# A minibinder against a DUF192 domain-containing protein

The starting design is a 65-residue minibinder with two helices and an intervening strand. Its target is a DUF192 domain-containing protein from Pseudomonadota.

Target sequence: MSDKWDEANRTGQPTQAQVKMESIEVVSGERRHRFMVEVMKTDADRARGLMFRSSMPQDNGMLFDFGQDQMVTMWMKNTYLSLDMVFIFADGRIHRIESRTEPQSEKTIASGVPVRAVLELNANVASRLNLKPGDKIVHPMFR

Starting design: DILEEQMKMANEMFDELEKFARERGLKLELNKPFIFTEDLTKESFKKILEALKKDIQEMADKAAQ

Backbone model:
């Protein structure tokens, strides 16, 4: 008989933080792809991210909401996972995609222009869906 | 430059978090790229550090049960 807390962690049932799961759509041409995302709005939430997790489901992601257009810079130092990073304008258009980030790299990955959000996906998801700059992310946070 | 100072503070924060976890018998694997925004200050990093220490302490408490 499994322990109650072990079962909750394995089933993927949300803890209190997971009640923040929201639906988004990623639109590329005529194709629409649905993801369930955690929306990270505070500095602590954004820093926590996947910190204590070894993976996430392929149809999940993390959506980092900066609250306003900002220049942002990312680095993969202290990160053991490879991810796809999607930089998103305030209107939901994709600015750029950094695919298959190199784990533990000290190189910086800059937005290059002000962006409203970053969507983290599992590595290779963006290429499998053929996402490109100019494609749309649909979520109420975008205009 | 400002980003260089933010990166220095992030490194100090990560070192402190690893030490804090290790002192409590946890092997911490950080699986999160850090995102630097224009509005991060020294006070921001202090608040992040305290929030993440609280999370680590809760993990350590559960592991001891």
């Amino acid at each position: 008989m499994s322990d109650k807390w072990d079962e909750a962690n394995r089933t993927g049932q949300p803890t209190q933080a997971q009640v923040k799961m929201e639906s988004i759509e990623v639109v590329s041409g005529e194709r629409r792809h649905r993801f369930m995302v955690e929306v990270m709005k505070t500095d602590a939430d954004r820093a926590r991210g996947l910190m204590f997790r070894s993976s996430m489901p392929q149809d999940n992601g993390m959506l980092f909401d900066f609250g306003q257009d900002q220049m942002v810079t990312m680095w993969m130092k202290n990160t053991y996972l490879s991810l796809d990073m999607v930089f998103i304008f305030a209107d939901g258009r994709i600015h750029r995609i950094e695919s298959r980030t190199e784990p533990q790299s000290e190189k910086t990955i800059a937005s290059g222009v002000p962006v409203r959000a970053v969507l983290e996906l599992n590595a290779n998801v963006a290429s499998r869906l053929n996402l490109k700059p100019g494609d749309k992310i649909v979520h109420p946070m975008f205009r | 430059d400002i980003l260089e100072e933010q990166m220095k503070m992030a490194n100090e924060m990560f070192d402190e978090l690893e030490k804090f976890a290790r002192e409590r018998g946890l092997k911490l694997e950080l699986n999160k790229p850090f995102i630097f925004t224009e509005d991060l200050t020294k006070e921001s990093f202090k608040k992040i550090l305290e929030a993440l220490k609280k999370d680590i302490q809760e993990m350590a408490d559960k592991a001891a049960q």

The binder's strand pairs with the target's through backbone hydrogen bonds, F34 to target W75 and F36 to target T73. The first helix lies over target W75 and T108, the loop at N31 grips the backbone around target M51, and the second helix covers target R48 and F52.

All structures here are computed, and every verdict on binding comes from a predicted score for the interface, with nothing measured. Each trial modifies the incumbent, the best design so far, and its changes are carried forward only where stated. Residues belong to the binder unless marked as the target's.

## The strand and the flanking helices

Trial 1 combines K32→A, F36→Q and T37→S, and predicted binding is much weaker. K32 gives up its hydrogen bonds to target R46 and T79, position 36 no longer pairs with target T73, and S37 loses threonine's hold on target F66 and Q70. The strand seems to come unseated, though no single change can be blamed.

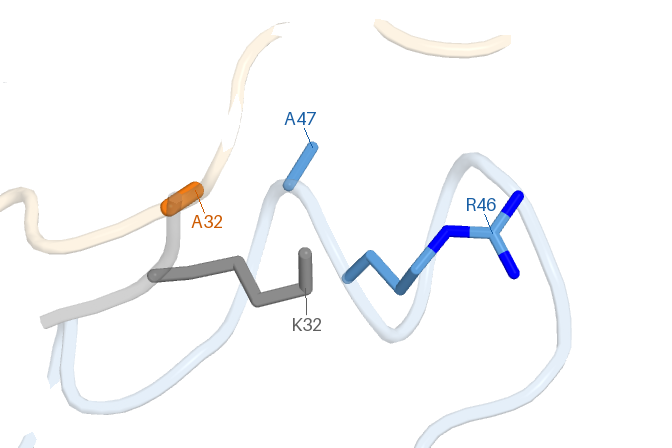
K32→A near target R46 and A47, with the old binder laid onto the new pose; old side chains are gray, new ones orange and target residues blue. Throughout, dashed lines are the polar contacts of just the one model drawn; the discussion ignores those that don't recur across predictions.

Trial 2, with F34→H, I35→V and L40→W, is far inferior by the score. H34 keeps its backbone bond to target W75 but leaves target A47, V35 meets the same partners as isoleucine, and W40 adds a hydrogen bond to target D43. These modest differences do not explain so large a fall.

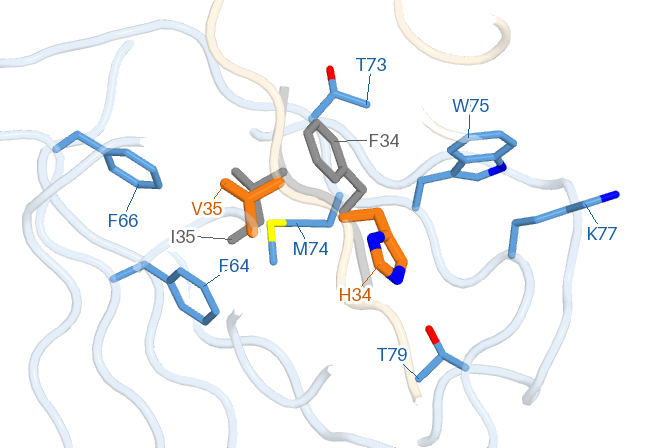
I35→V and F34→H beside target F64, F66, M74 and W75.

With L3→Q and L52→Q in trial 3, predicted binding is about the same. Q3 only grazes target T73. Q52 trades packing on target R48 and M51 for a hydrogen bond to the backbone of target A47, and D55 loses its salt bridge. Neither leucine appears indispensable.

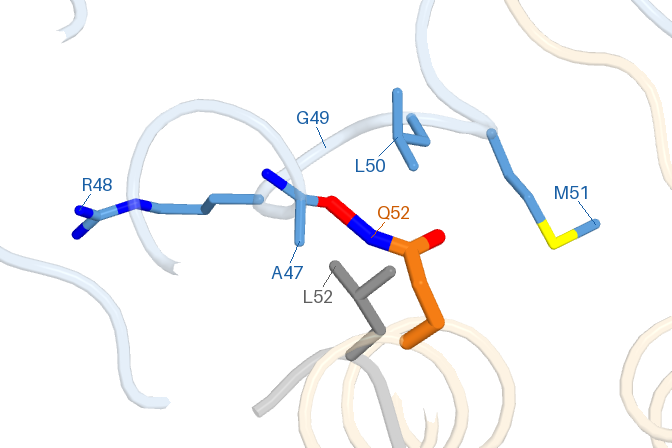
L52→Q along target residues A47 to M51.

F14→L, in trial 4, also leaves the score essentially level. The smaller leucine scarcely reaches target M51, on which the ring rested, suggesting that this contact contributes little in the starting design.

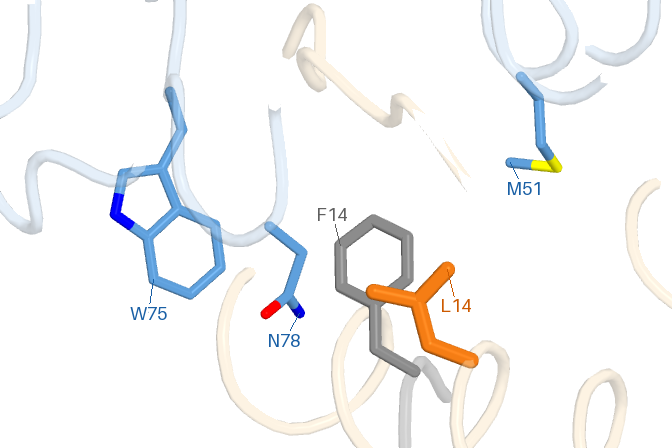
F14→L near target M51, W75 and N78.

Trial 5 makes D55→F, with no appreciable effect on predicted binding. A salt bridge to target R48 gives way to packing against target R48, M51 and F52. This surface seems to accept either a complementary charge or an aromatic ring.

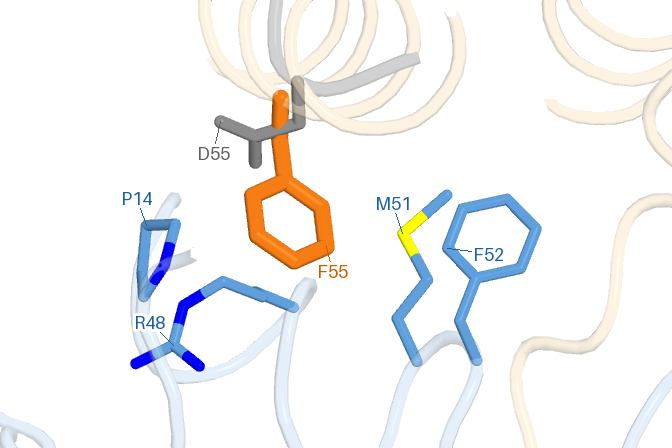
D55→F beside target R48, M51 and F52.

In trial 6, F34→L and F36→L together score on a par with the incumbent. Both backbone bonds survive, and L34 takes up contact with target W75 as position 36 lets go. The strand evidently does not need aromatic rings here.

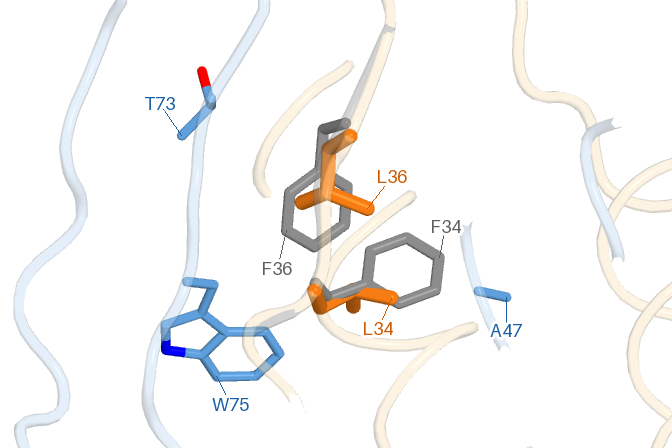
F34→L and F36→L near target A47, T73 and W75.

Trial 7 brings E38→Q, S44→T and M59→L, and predicted binding hardly moves. Q38 keeps its backbone bond to target Q70 but releases target M71, T44 settles against target D43, and L59 leaves target F52. These contacts may be peripheral, or their effects may cancel.

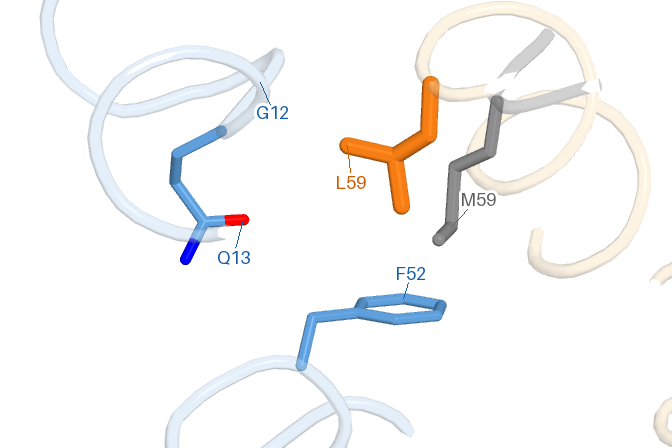
M59→L near target G12, Q13 and F52.

## The strand and its neighbouring positions

F36→R, alone in trial 8, is predicted to impair binding. Arginine preserves the pairing and packing with target T73, and even adds a hydrogen bond to it, but no longer lies on target W75. Since leucine also left that tryptophan and was tolerated, the likelier problem is a charge in a nonpolar setting.

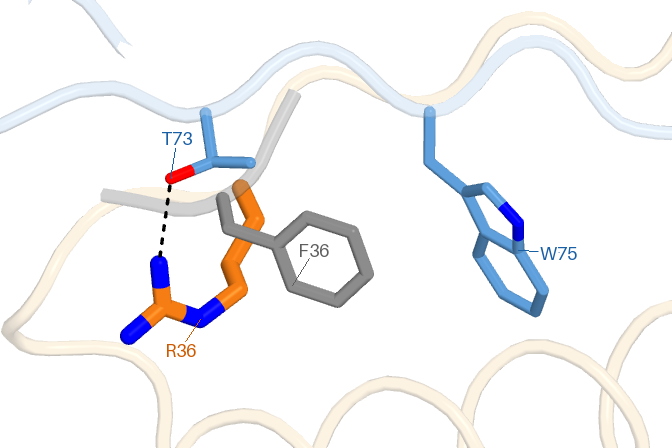
F36→R beside target T73 and W75.

Trial 9 pairs M7→K with I35→Q and is predicted to bind better, so it becomes the incumbent. K7 stays on target W75 but leaves target T108. Q35 retains isoleucine's contacts with target F64, F66 and M74 while also reaching target R46, and the loop at E29 and N31 gains backbone bonds. Glutamine may suit a nonpolar pocket with a polar rim, although the credit cannot be divided between the changes.

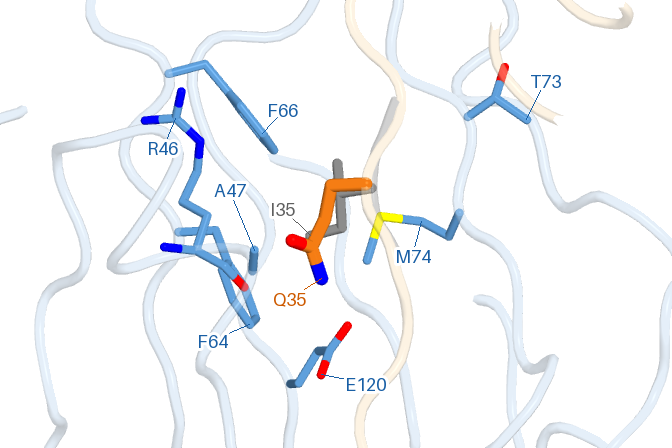
I35→Q among target R46, F64, F66 and M74.

After F36→T in trial 10, predicted binding is much weaker. The backbone bond to target T73 persists, but side-chain packing on target T73 and W75 disappears. Threonine generally favors strands, so it is probably too small and polar to shelter this stretch of paired backbone.

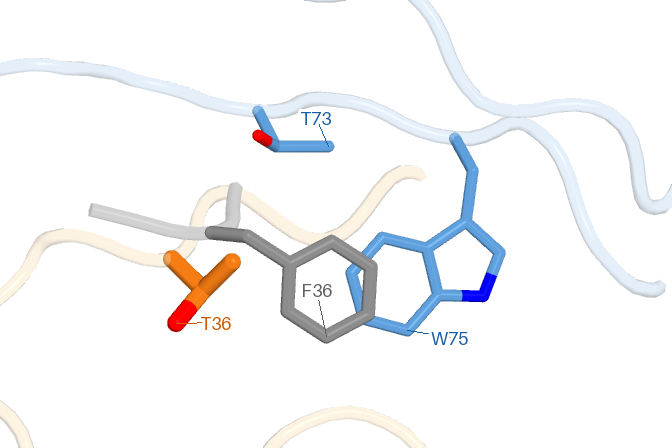
F36→T beside target T73 and W75.

Trial 11 introduces P33→A, which is superior by the score and is carried forward. Proline touched target M76, T79, L83, M85 and E120, whereas alanine meets only target M76. Meanwhile F14 and L17 gain contact with target M51. Proline restricts the backbone and lacks an amide hydrogen, so removing it may let the strand and helix settle more comfortably.

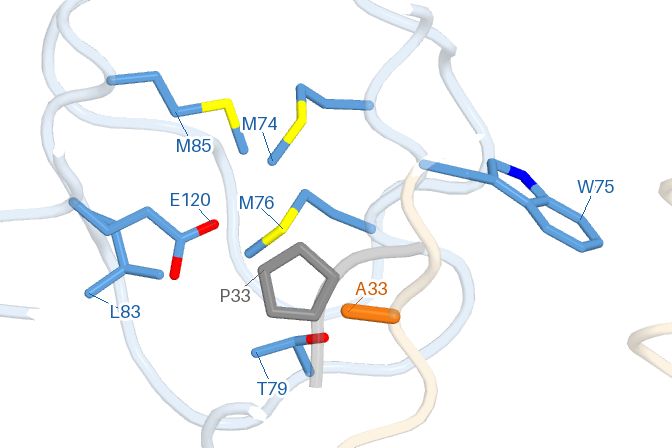
P33→A near target M76, T79, L83, M85 and E120.

The variant in trial 12, with F34→M, F36→S and E38→F, is predicted to bind far worse. M34 preserves phenylalanine's contacts and F38 finds no lasting partner. S36 keeps the backbone pairing but loses target W75. The resemblance to threonine makes serine the main suspect, though this trial does not isolate it.

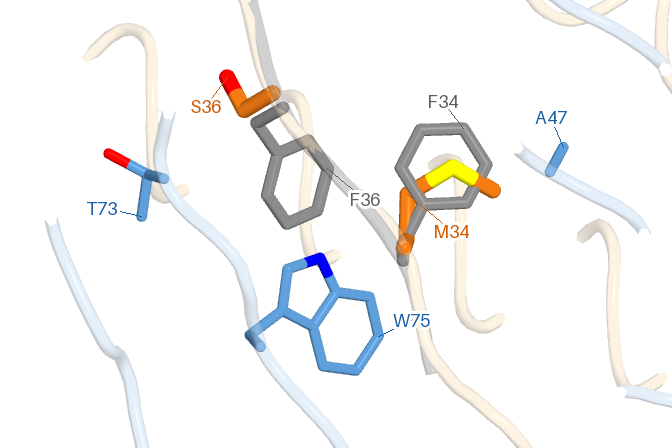
F34→M and F36→S near target A47, T73 and W75.

Trial 13 joins L3→F, F36→I and S44→A; predicted binding is stronger, and this design becomes the incumbent. F3 extends beyond target T73 to target T108, K7 forms a salt bridge with target E106, and A44 remains as marginal as serine was. I36 keeps only the backbone bond to target T73, just as threonine did. Their contacts do not distinguish them, but isoleucine's greater nonpolar bulk plausibly matters. The gain belongs to the combination.

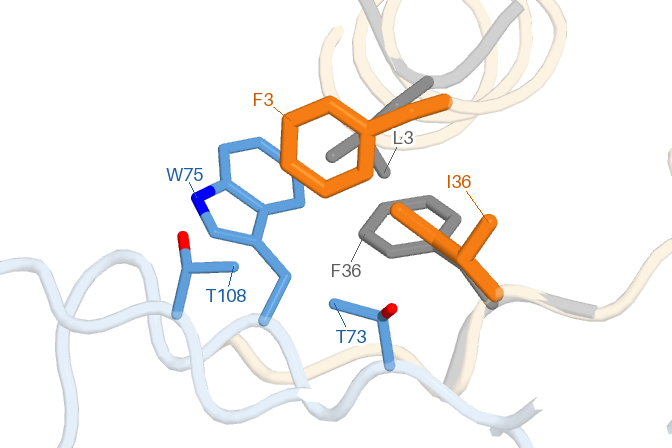
F36→I and L3→F near target T73, W75 and T108.

## The loops, the strand and the outer helical contacts

N31→R and A33→S, in trial 14, are predicted to impair binding severely. Asparagine hydrogen-bonded to the backbone of target L50, R53 and Y80, and its own backbone paired with target M51. Arginine loses all of this and merely rests on target L50 and L83, while S33 adds a hydrogen bond to target E120. Loss of the compact asparagine anchor is the likelier cause.

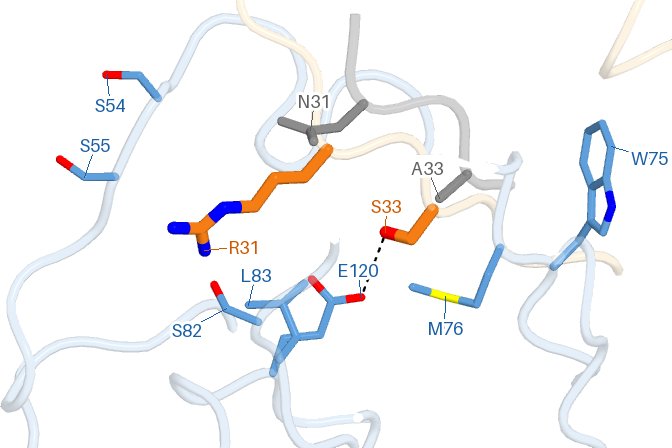
N31→R and A33→S near target M76, L83 and E120.

Trial 15 makes L40→F and E58→R and scores far below the incumbent. L40 had rested on target D43, and E58 only brushed target T15. The variant cannot be placed on the target with confidence, so its contacts offer no explanation.

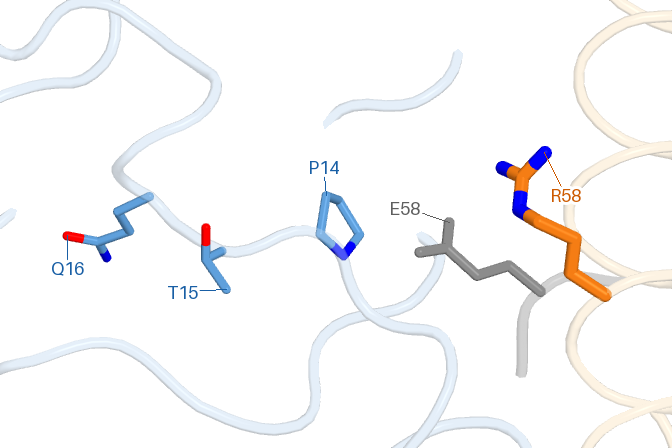
E58→R near target P14, T15 and Q16, in an uncertain pose.

With L30→I, Q35→I and I36→F, trial 16 shows weaker predicted binding. I30 still meets target M51 and F52, and F36 regains target W75. However, I35 loses glutamine's packing on target R46 and its hydrogen bond to that residue's backbone, and the K7 salt bridge disappears. This is consistent with a useful role for Q35 without proving one.

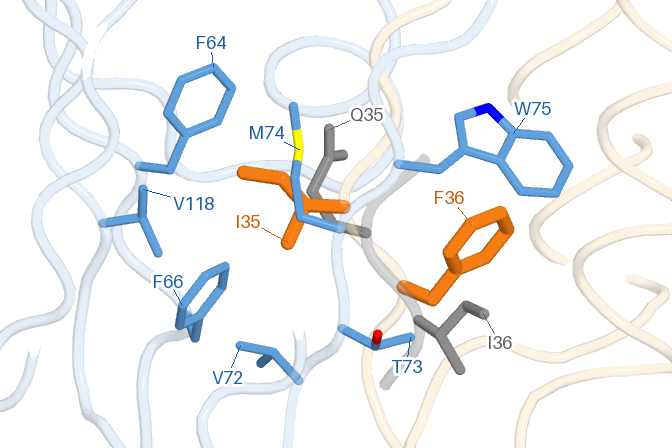
Q35→I and I36→F near target F64, F66, T73, M74 and W75.

Trial 17 combines K7→G, L17→I and Q35→E, and is markedly inferior by the score. No reliable pose emerges. Glycine removes the side chain that engaged target W75 and E106 and may destabilize the helix, isoleucine alters a contact with target M51, and glutamate would put a charge against target F64, F66 and M74. Any of these could contribute.

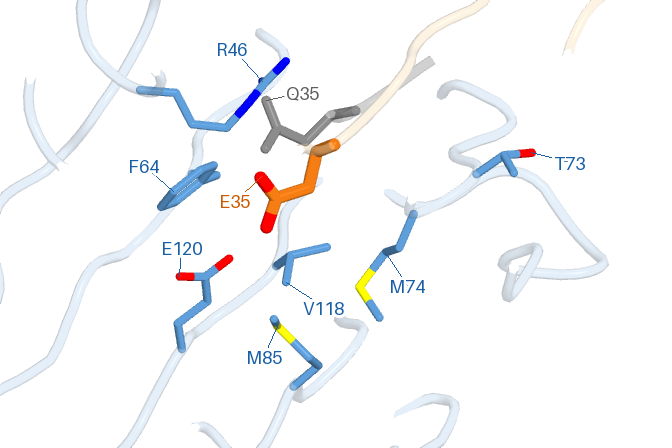
Q35→E near target R46, F64, M74 and E120, in an uncertain pose.

For I36→E and E58→I in trial 18, predicted binding is much weaker, and the binder's placement is again uncertain. A carboxylate beside the pairing with target T73 fits the poor showing of other polar residues at position 36, but an effect of I58 cannot be excluded.

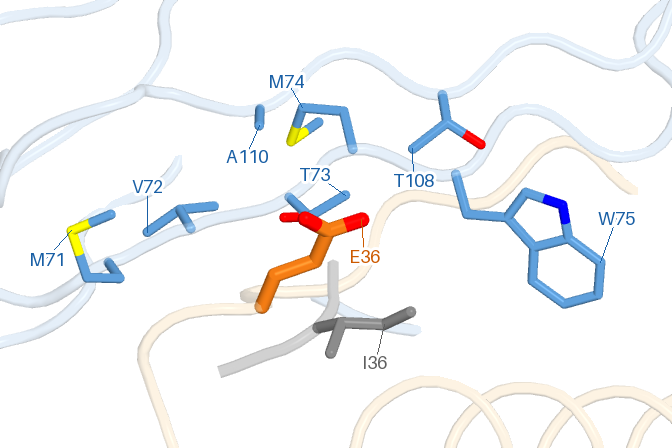
I36→E near target T73 and W75, with the variant laid onto the earlier design's pose.

Trial 19, with F3→G and E58→R, is predicted to bind much worse. G3 abandons target T73 and T108, R58 finds no stable partner, and both the K7 salt bridge and the contact of L40 with target D43 are lost. Glycine may loosen the first helix. Yet every variant altering E58 scores poorly and none alters it alone, so its role stays unresolved.

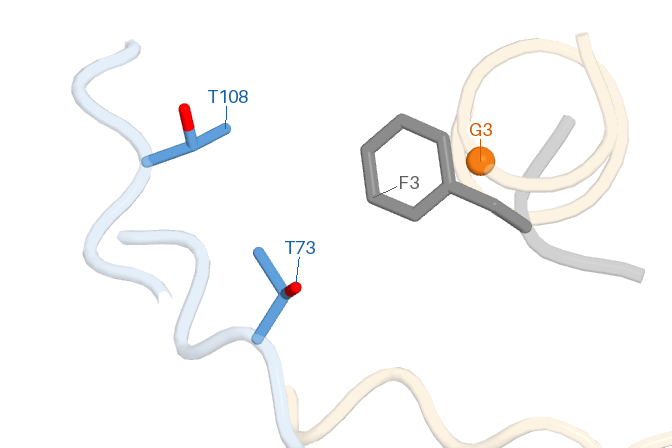
F3→G beside target T73 and T108.

## What the target favors

The best design overall comes from trial 13 and carries L3→F, M7→K, P33→A, I35→Q, F36→I and S44→A. Its modelled interface is confident, and its predicted binding is far stronger than that of the starting design.

Final design: DIFEEQKKMANEMFDELEKFARERGLKLELNKAFQITEDLTKEAFKKILEALKKDIQEMADKAAQ

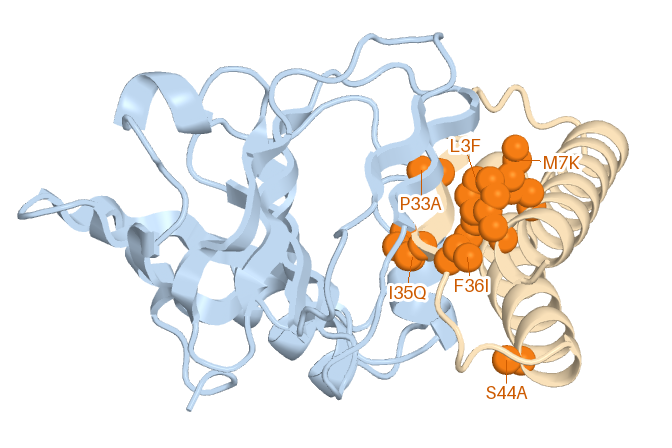
The whole final complex, with the target pale blue, the binder pale orange and side chains that differ from the start shown as orange spheres.

The predictions favor a strand paired with target T73 and W75, with a sizeable hydrophobic residue at position 36: isoleucine, leucine or phenylalanine. Alanine is preferred to proline at 33, and phenylalanine or leucine serves at 34. Evidence from combined changes supports glutamine at 35, between the target's nonpolar pocket and its R46, and asparagine at 31 to grip the target's loop backbone. It also supports phenylalanine at 3 over target T73 and T108, and lysine at 7 reaching target W75 and E106.

Positions 14, 52, 55 and 59 tolerated the substitutions tried. The clearest thing to avoid is a small polar or charged residue at 36. Less certainly, the predictions disfavor arginine at 31, glutamate at 35, glycine in the first helix, aromatic residues at 40 and replacement of E58.